Engineer: The target is a PilZ domain-containing protein from Bacillaceae, possibly just one domain of it: MLYKRNEYFRYTFEEPFKATFRLIKDASETSPEEISKKGNCKMIDISPKGVKMYSELFIAIDKLNHVELQFQLDETPMQIIGEFIWSRRQKEGFEYGVRLMGDEVSESLIISELKSRRKKELELKK

The starting design is an 82-residue minibinder: QSEIFFKFLTEKFGKYLPNGQREKFKKKLQKINSIFDGNKFTESNRKEVEKLMKEIRKLFPGNPKIFEELEEHFQFAMFLYQ

The predicted pose of the binder on its target:
């Protein structure tokens, strides 16, 4: 039960949460790996398996293989590889759905950091 | 997809320009869009985009931060379409 609840846990930020990303084109036999400069985004929600993010930057998600997301939910900075699943135009930018491709360690870290963050948020509201 | 990018840039950055310069901006973006709609970037195509970006810079005198913001969009677009 707790394991399945943790896998389906989706945290929605009260305010879009600052993060950064780098776009990745995987190496091939004829080309080396290419990694973009750092871009800014904001996470709208997060779970151990995915992120919905917003950016003013246009990303043609069918032109790349992976994305690296960099964020710090509580005390531990994280860098997680993901894959764009969908994009949607917004008034001033774009929303993107990203599937996280981390291992069980990174998924557990996301969960523990979100629990610690929520606990601190509840303490401050008192 | 390049048409979505072009329309977005026109709307987002064109608002900082007078109507006459906005049409110049739109026309230059259309030229860049046609290069993006082509195929793989050649060195010649890259140089043409860079030339057009220098021309666009002249439309934003006295506001280098707005042009720097626009240039960032093109840096990511160039990465994606190469």
């Amino acid at each position: 039960m707790l394991y399945k609840r943790n896998e389906y846990f989706r945290y929605t930020f009260e305010e879009p949460f600052k993060a950064t990303f780098r776009l990745i084109k995987d190496a091939s036999e004829t080309s080396p790996e290419e990694i973009s400069k750092k871009g800014n985004c904001k996470m709208i929600d997060i779970s151990p398996k995915g992120v919905k993010m917003y950016s003013e930057l246009f990303i043609a998600i069918d032109k790349l293989n992976h994305v690296e997301l960099q964020f710090q939910l509580d005390e531990t900075p994280m860098q997680i590889i993901g894959e764009f699943i969908w994009s949607r135009r917004q008034k001033e930018g774009f929303e993107y759905g990203v599937r996280l491709m981390g291992d069980e360690v990174s998924e557990s870290l996301i969960i523990s950091e979100l629990k610690s963050r929520r606990k601190k948020e509840l303490e401050l509201k008192k | 997809q390049s048409e979505i990018f072009f329309k977005f840039l026109t709307e987002k950055f064109g608002k900082y320009l007078p109507n006459g310069q906005r049409e110049k901006f739109k026309k230059k973006l259309q030229k860049i869009n046609s290069i993006f709609d082509g195929n793989k970037f050649t060195e010649s195509n890259r140089k043409e985009v860079e030339k057009l970006m220098k021309e666009i810079r002249k439309l934003f005198p006295g506001n280098p931060k707005i042009f720097e913001e626009l240039e960032e969009h093109f840096q990511f677009a160039m990465f994606l379409y190469q």

Where does it sit?

Analyst: On a site that includes the target's strand residues Phe21, Leu23, Arg89 and Phe94, along with Lys25 and the loop stretches Glu34 to Lys37 and Glu56 to Leu64. The binder approaches with its first and fourth helices. The structures are computed, and so is each effect on binding, which reflects how a prediction rates the interface. Every trial is compared with the template, the best design so far.

Engineer: If I introduce F79I into the binder's fourth helix, does binding go down?

Analyst: Yes, it is predicted to drop. Phe79 lies against the target's Leu23, Lys25, Glu34, Ile35 and Ser36, with a backbone hydrogen bond to Lys25. The shorter isoleucine reaches only Ile35 and Ser36, and the binder's Gln82 also loses its backbone bond to Lys25. In this template, the ring's reach seems to help.

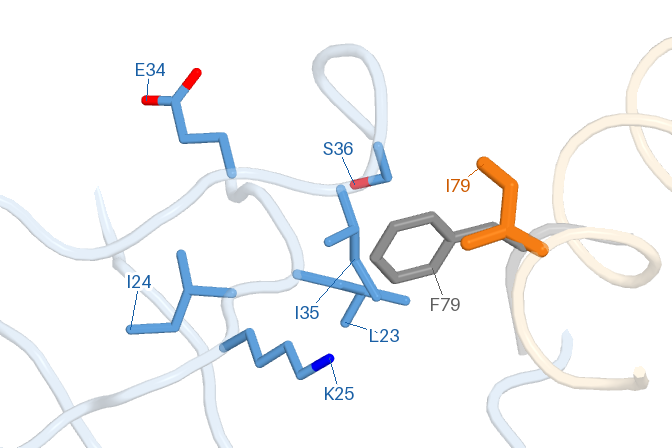
F79I near the target's Leu23, Lys25, Ile35 and Ser36, with the old side chain gray, the new one orange and target residues blue. Here and below, any dashes link polar atoms that lie close in one sampled model; the text goes by what most predictions agree on, which may be fewer bonds.

Engineer: Can you tell me whether F79G makes it a weaker binder?

Analyst: Yes, a weaker one, by prediction. Glycine has no side chain to cover the target's Leu23, Lys25 and Ile35, and it tends to destabilize helices. Either could matter, but the modelled placement is too uncertain to describe new contacts. Phe79 stays.

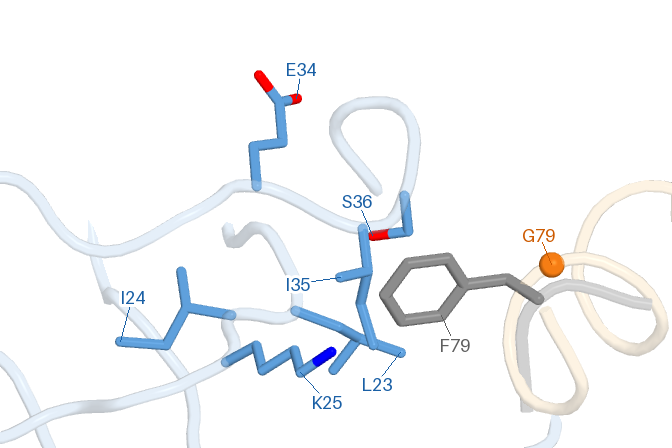
F79G beside the target's Leu23, Lys25 and Ile35.

Engineer: Would the L80Q variant bind less well than the template?

Analyst: No, it is expected to bind far better. Leu80, also in the fourth helix, touches the target's Leu23, Ile59, Ala60 and Leu64 and has a backbone bond to Lys25. Glutamine retains Leu23 and Ile59 and hydrogen-bonds to the backbone of Phe58 and Ala60. Its amide probably satisfies polar loop atoms that leucine's side chain cannot. L80Q enters the template.

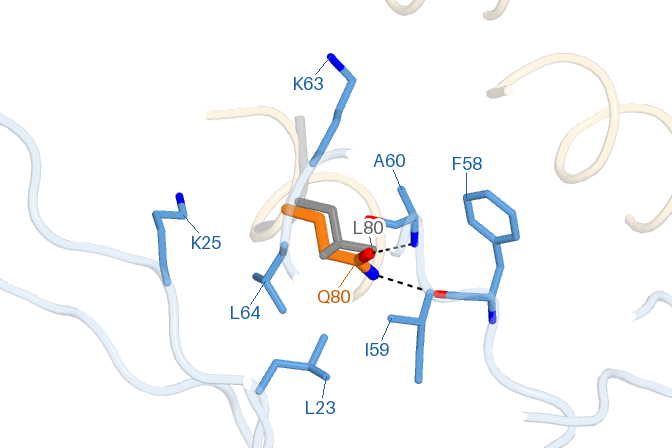
L80Q among the target's Leu23, Phe58, Ile59 and Ala60.

Engineer: With F79H added, does binding fall?

Analyst: No, it holds steady in the prediction. Histidine gives up Phe79's contacts with the target's Lys25, Glu34, Ser36 and Leu64, but stays against Ile35 and hydrogen-bonds to its backbone. That bond may offset the smaller footprint. The template is unchanged.

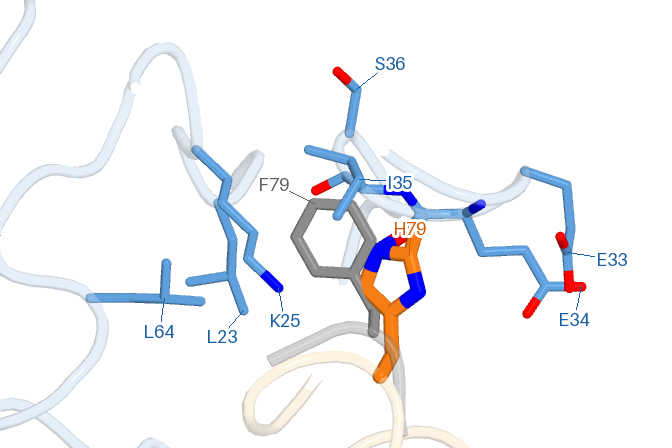
F79H near the target's Lys25, Glu34, Ile35 and Ser36.

Engineer: Does the same swap one helical turn earlier, F76H, weaken the binder?

Analyst: Yes, it is predicted to be far weaker. Phe76 rests on a hydrophobic patch formed by the target's Phe21, Leu23 and Leu57. Histidine keeps only Leu57 and bonds to the backbone of Lys37, apparently poor compensation for the lost nonpolar contact. Phe76 remains.

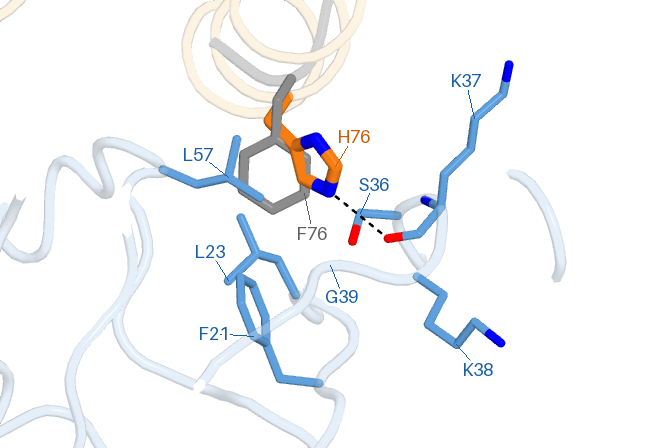
F76H with the target's Phe21, Leu23, Lys37 and Leu57.

Engineer: Would Y81H bind less well?

Analyst: Yes, less well, as modelled. Tyr81, at the end of the fourth helix, leans on the target's Ala60 and Lys63, while histidine only grazes Lys63. The larger ring likely covers alanine's methyl group and lysine's carbon chain better. Tyr81 is kept.

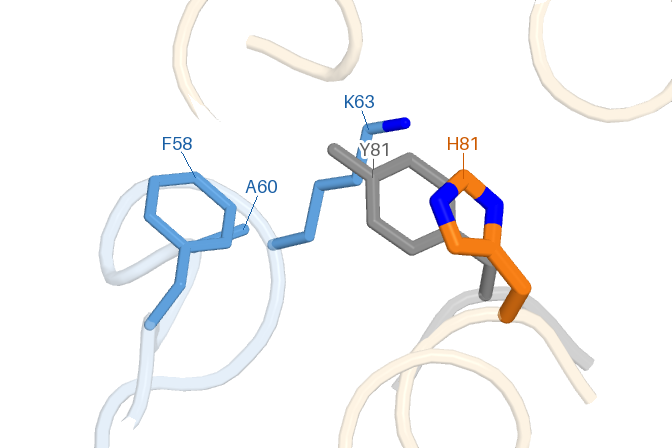
Y81H next to the target's Ala60 and Lys63.

Engineer: If I put Q1S at the binder's N-terminus, does binding go down?

Analyst: No, predicted binding goes up. In this template Gln1 only brushes the target's Phe58 and Asp62, and serine only brushes Phe58. Elsewhere, the binder's Gln80 gains contact with the target's Leu64, but these small shifts offer no clear explanation. Q1S joins L80Q in the template.

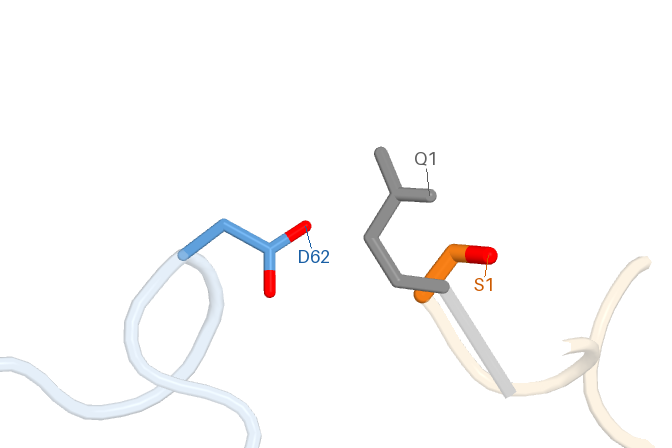
Q1S near the target's Asp62.

Engineer: Tell me whether F76Q makes a weaker binder.

Analyst: Yes, much weaker, according to the prediction. Phe76 now touches the target's Phe21, Leu23, Lys37, Leu57 and Ile59. Glutamine, like histidine, holds on to Leu57 and bonds to the Lys37 backbone, while the binder's Phe79 slips off Lys37 and Leu64. A polar group again seems ill suited to this patch, and the edit is dropped.

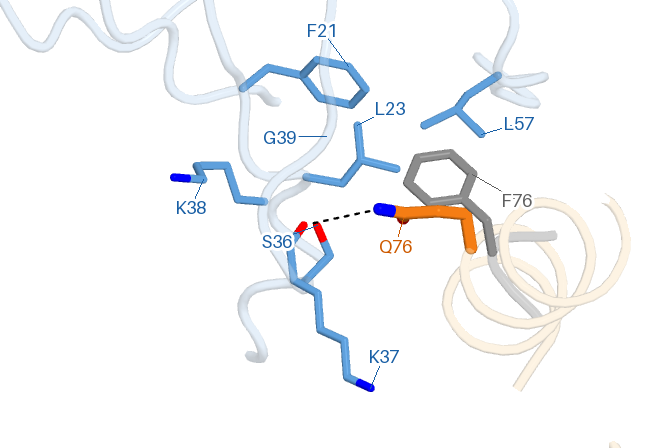
F76Q facing the target's Phe21, Leu23, Lys37 and Leu57.

Engineer: Would F79I bind less well than the template, now that Ser1 and Gln80 are present?

Analyst: No, about as well, computationally. Phe79 here touches the target's Lys25, Ile35, Ser36, Lys37 and Leu64. Isoleucine keeps only Ile35, and the backbone bonds from binder positions 79 and 82 to Lys25 disappear. The contacts don't explain why this is tolerated now, though an edit's cost can evidently depend on its background. Phe79 stays.

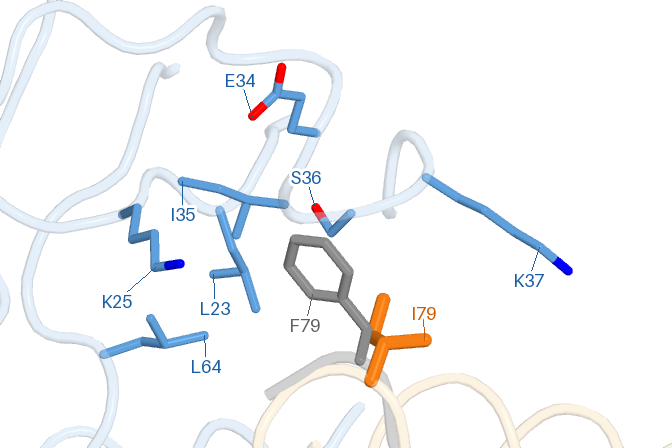
F79I beside the target's Lys25, Ile35, Ser36 and Leu64.

Engineer: If I introduce H73F, does binding decline?

Analyst: Yes, the prediction has it dropping. His73, in the fourth helix, sits against the target's Glu56, and phenylalanine touches both Glu56 and Leu57. The added contact doesn't account for a loss, but a ring able to hydrogen-bond may be a better neighbor for a carboxylate. His73 is retained.

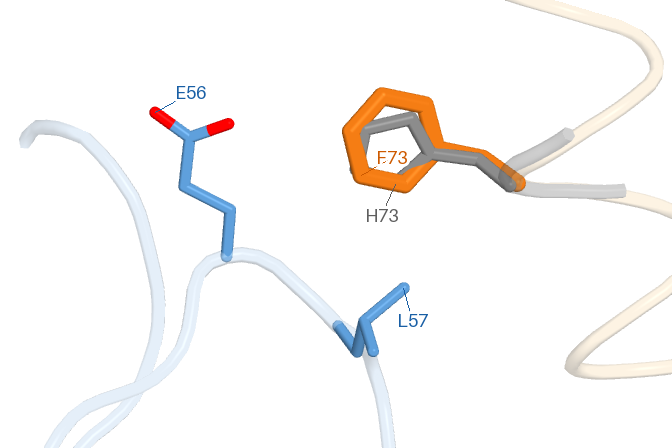
H73F alongside the target's Glu56 and Leu57.

Engineer: Does F5L, in the first helix, make the binder weaker?

Analyst: Not weaker, just equivalent in the prediction. Both phenylalanine and leucine lie against the target's Phe58, and the binder's Phe8 picks up the target's Glu92 and Gly93. Nonpolar contact seems sufficient here without an aromatic ring. With no gain, the template keeps Phe5.

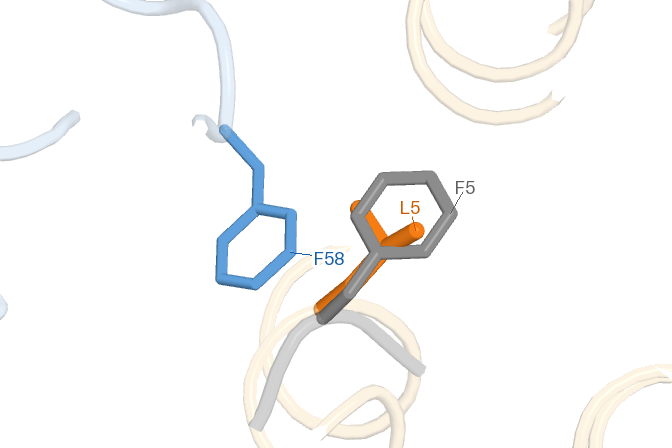
F5L against the target's Phe58.

Engineer: Would the F76M variant bind less well?

Analyst: No, it is expected to bind about as well. Of Phe76's partners on the target, methionine retains only Leu23, while the binder's His73 picks up the target's Leu57. Histidine and glutamine both lost Leu23, so reaching it with a long nonpolar side chain may be what counts. The template stays as it is.

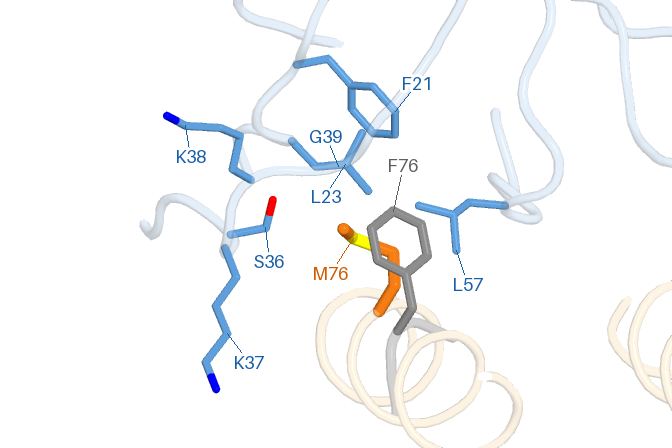
F76M near the target's Phe21, Leu23 and Leu57.

Engineer: If I make Q80E, does binding go down?

Analyst: Yes, predicted binding drops sharply. Glutamate touches the target's Ile59 and Ala60 and keeps the bond to the Ala60 backbone, but loses the bond to Phe58 and the contacts with Leu23 and Leu64. It has nearly glutamine's shape, yet cannot normally donate a hydrogen bond, and its charge is probably costly among nonpolar residues. Gln80 stays.

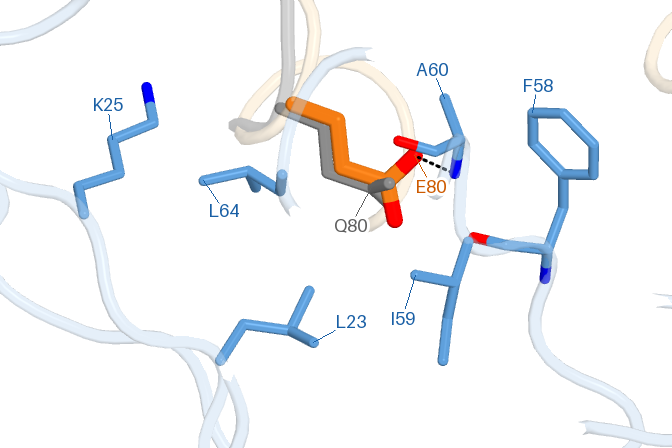
Q80E among the target's Leu23, Phe58, Ile59 and Ala60.

Engineer: Can you say whether F76T weakens the binder?

Analyst: Yes, greatly, as modelled. Threonine touches only the target's Leu57, abandoning Phe21, Leu23, Lys37 and Ile59. Short and partly polar, it presumably cannot cover the patch. The binder's His73 gains Leu57 here too, so that shift alone is unlikely to explain methionine's result. Phe76 is kept.

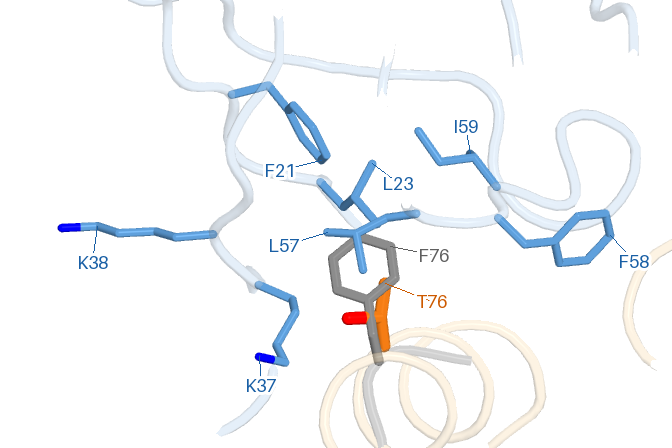
F76T with the target's Phe21, Leu23, Leu57 and Ile59.

Engineer: Would Q82Y, at the C-terminus, bind less well than the template?

Analyst: Yes, less well in the prediction. Both residues make a backbone hydrogen bond to the target's Lys25, and the tyrosine ring finds no new partner. The contacts leave the decline unexplained. Gln82 remains.

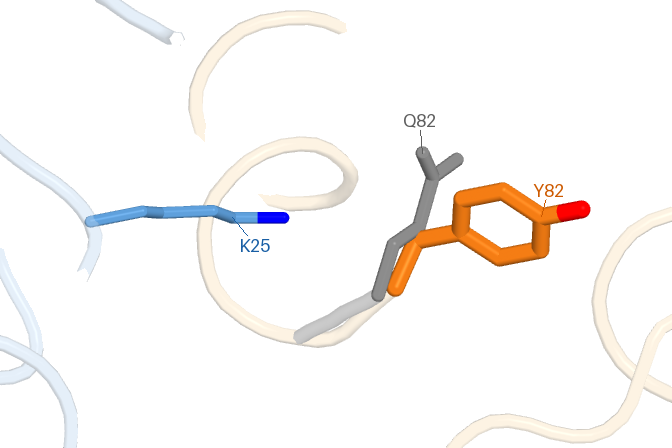
Q82Y next to the target's Lys25.

Engineer: With F76D, does binding fall?

Analyst: Yes, it is predicted to fall steeply. No reliable placement emerges, so the new contacts are unknown. A short, charged side chain is a plausible mismatch for the target's Phe21, Leu23 and Leu57, in line with the other polar replacements. The edit is left out.

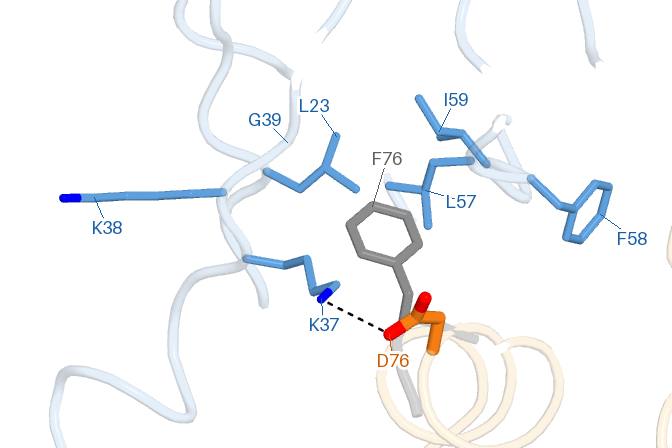
F76D near the target's Leu23, Lys37, Leu57 and Ile59.

Engineer: Does F79W make it a weaker binder?

Analyst: Not weaker; the prediction says stronger. Tryptophan keeps the target's Lys25, Ile35 and Ser36, along with the backbone bond to Lys25, and trades Lys37 and Leu64 for Leu23 and Glu34. The broader ring may cover this surface more fully, even though the binder's Phe76 and Gln80 both lose contact with the target's Ile59. F79W enters the template.

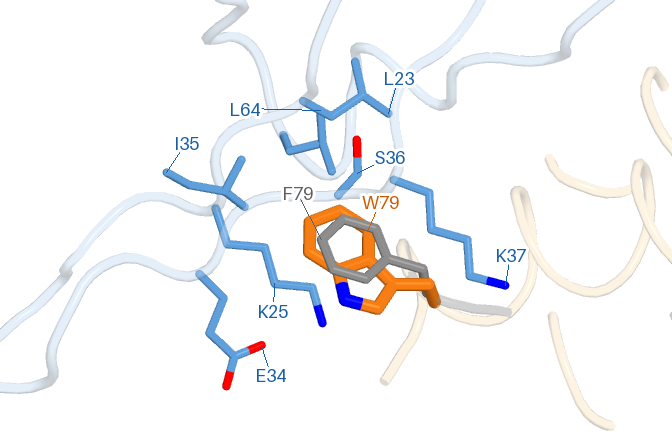
F79W against the target's Leu23, Lys25, Glu34, Ile35 and Ser36.

Engineer: Which design is best overall?

Analyst: Q1S+F79W+L80Q, which is predicted to bind far better than the start and has a confidently modelled interface: SSEIFFKFLTEKFGKYLPNGQREKFKKKLQKINSIFDGNKFTESNRKEVEKLMKEIRKLFPGNPKIFEELEEHFQFAMWQYQ

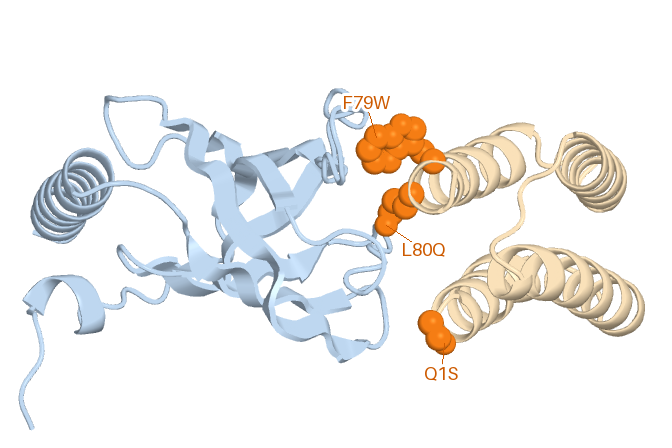
The final complex, with the target pale blue, the binder pale orange and the side chains changed by Q1S+F79W+L80Q as orange spheres.

Engineer: So what does this target want from a binder?

Analyst: The predictions favor an interface carried by the end of the fourth helix. Binder position 76 needs a large nonpolar side chain, phenylalanine or methionine, that reaches the target's Leu23. Position 80 does best with glutamine, whose neutral amide bonds to the target's backbone at Phe58 and Ala60. Position 79 is more forgiving, but favors tryptophan spread from the target's Leu23 and Lys25 to Ile35 and Ser36.

Around that core, they favor the binder's Tyr81 over the target's Ala60 and Lys63, His73 beside the target's Glu56, and phenylalanine or leucine at position 5 against the target's Phe58. Ser1 and Gln82 are preferred for unclear reasons. The first helix also supplies Phe8 against the target's Arg89 and Phe94, and salt bridges from Glu11 to Arg89 and Lys12 to Glu56, though no trial tests those.

Above all, the predictions argue against polar or charged side chains at binder position 76 and glutamate at 80. They also disfavor glycine at 79, histidine at 81, phenylalanine at 73 and tyrosine at 82.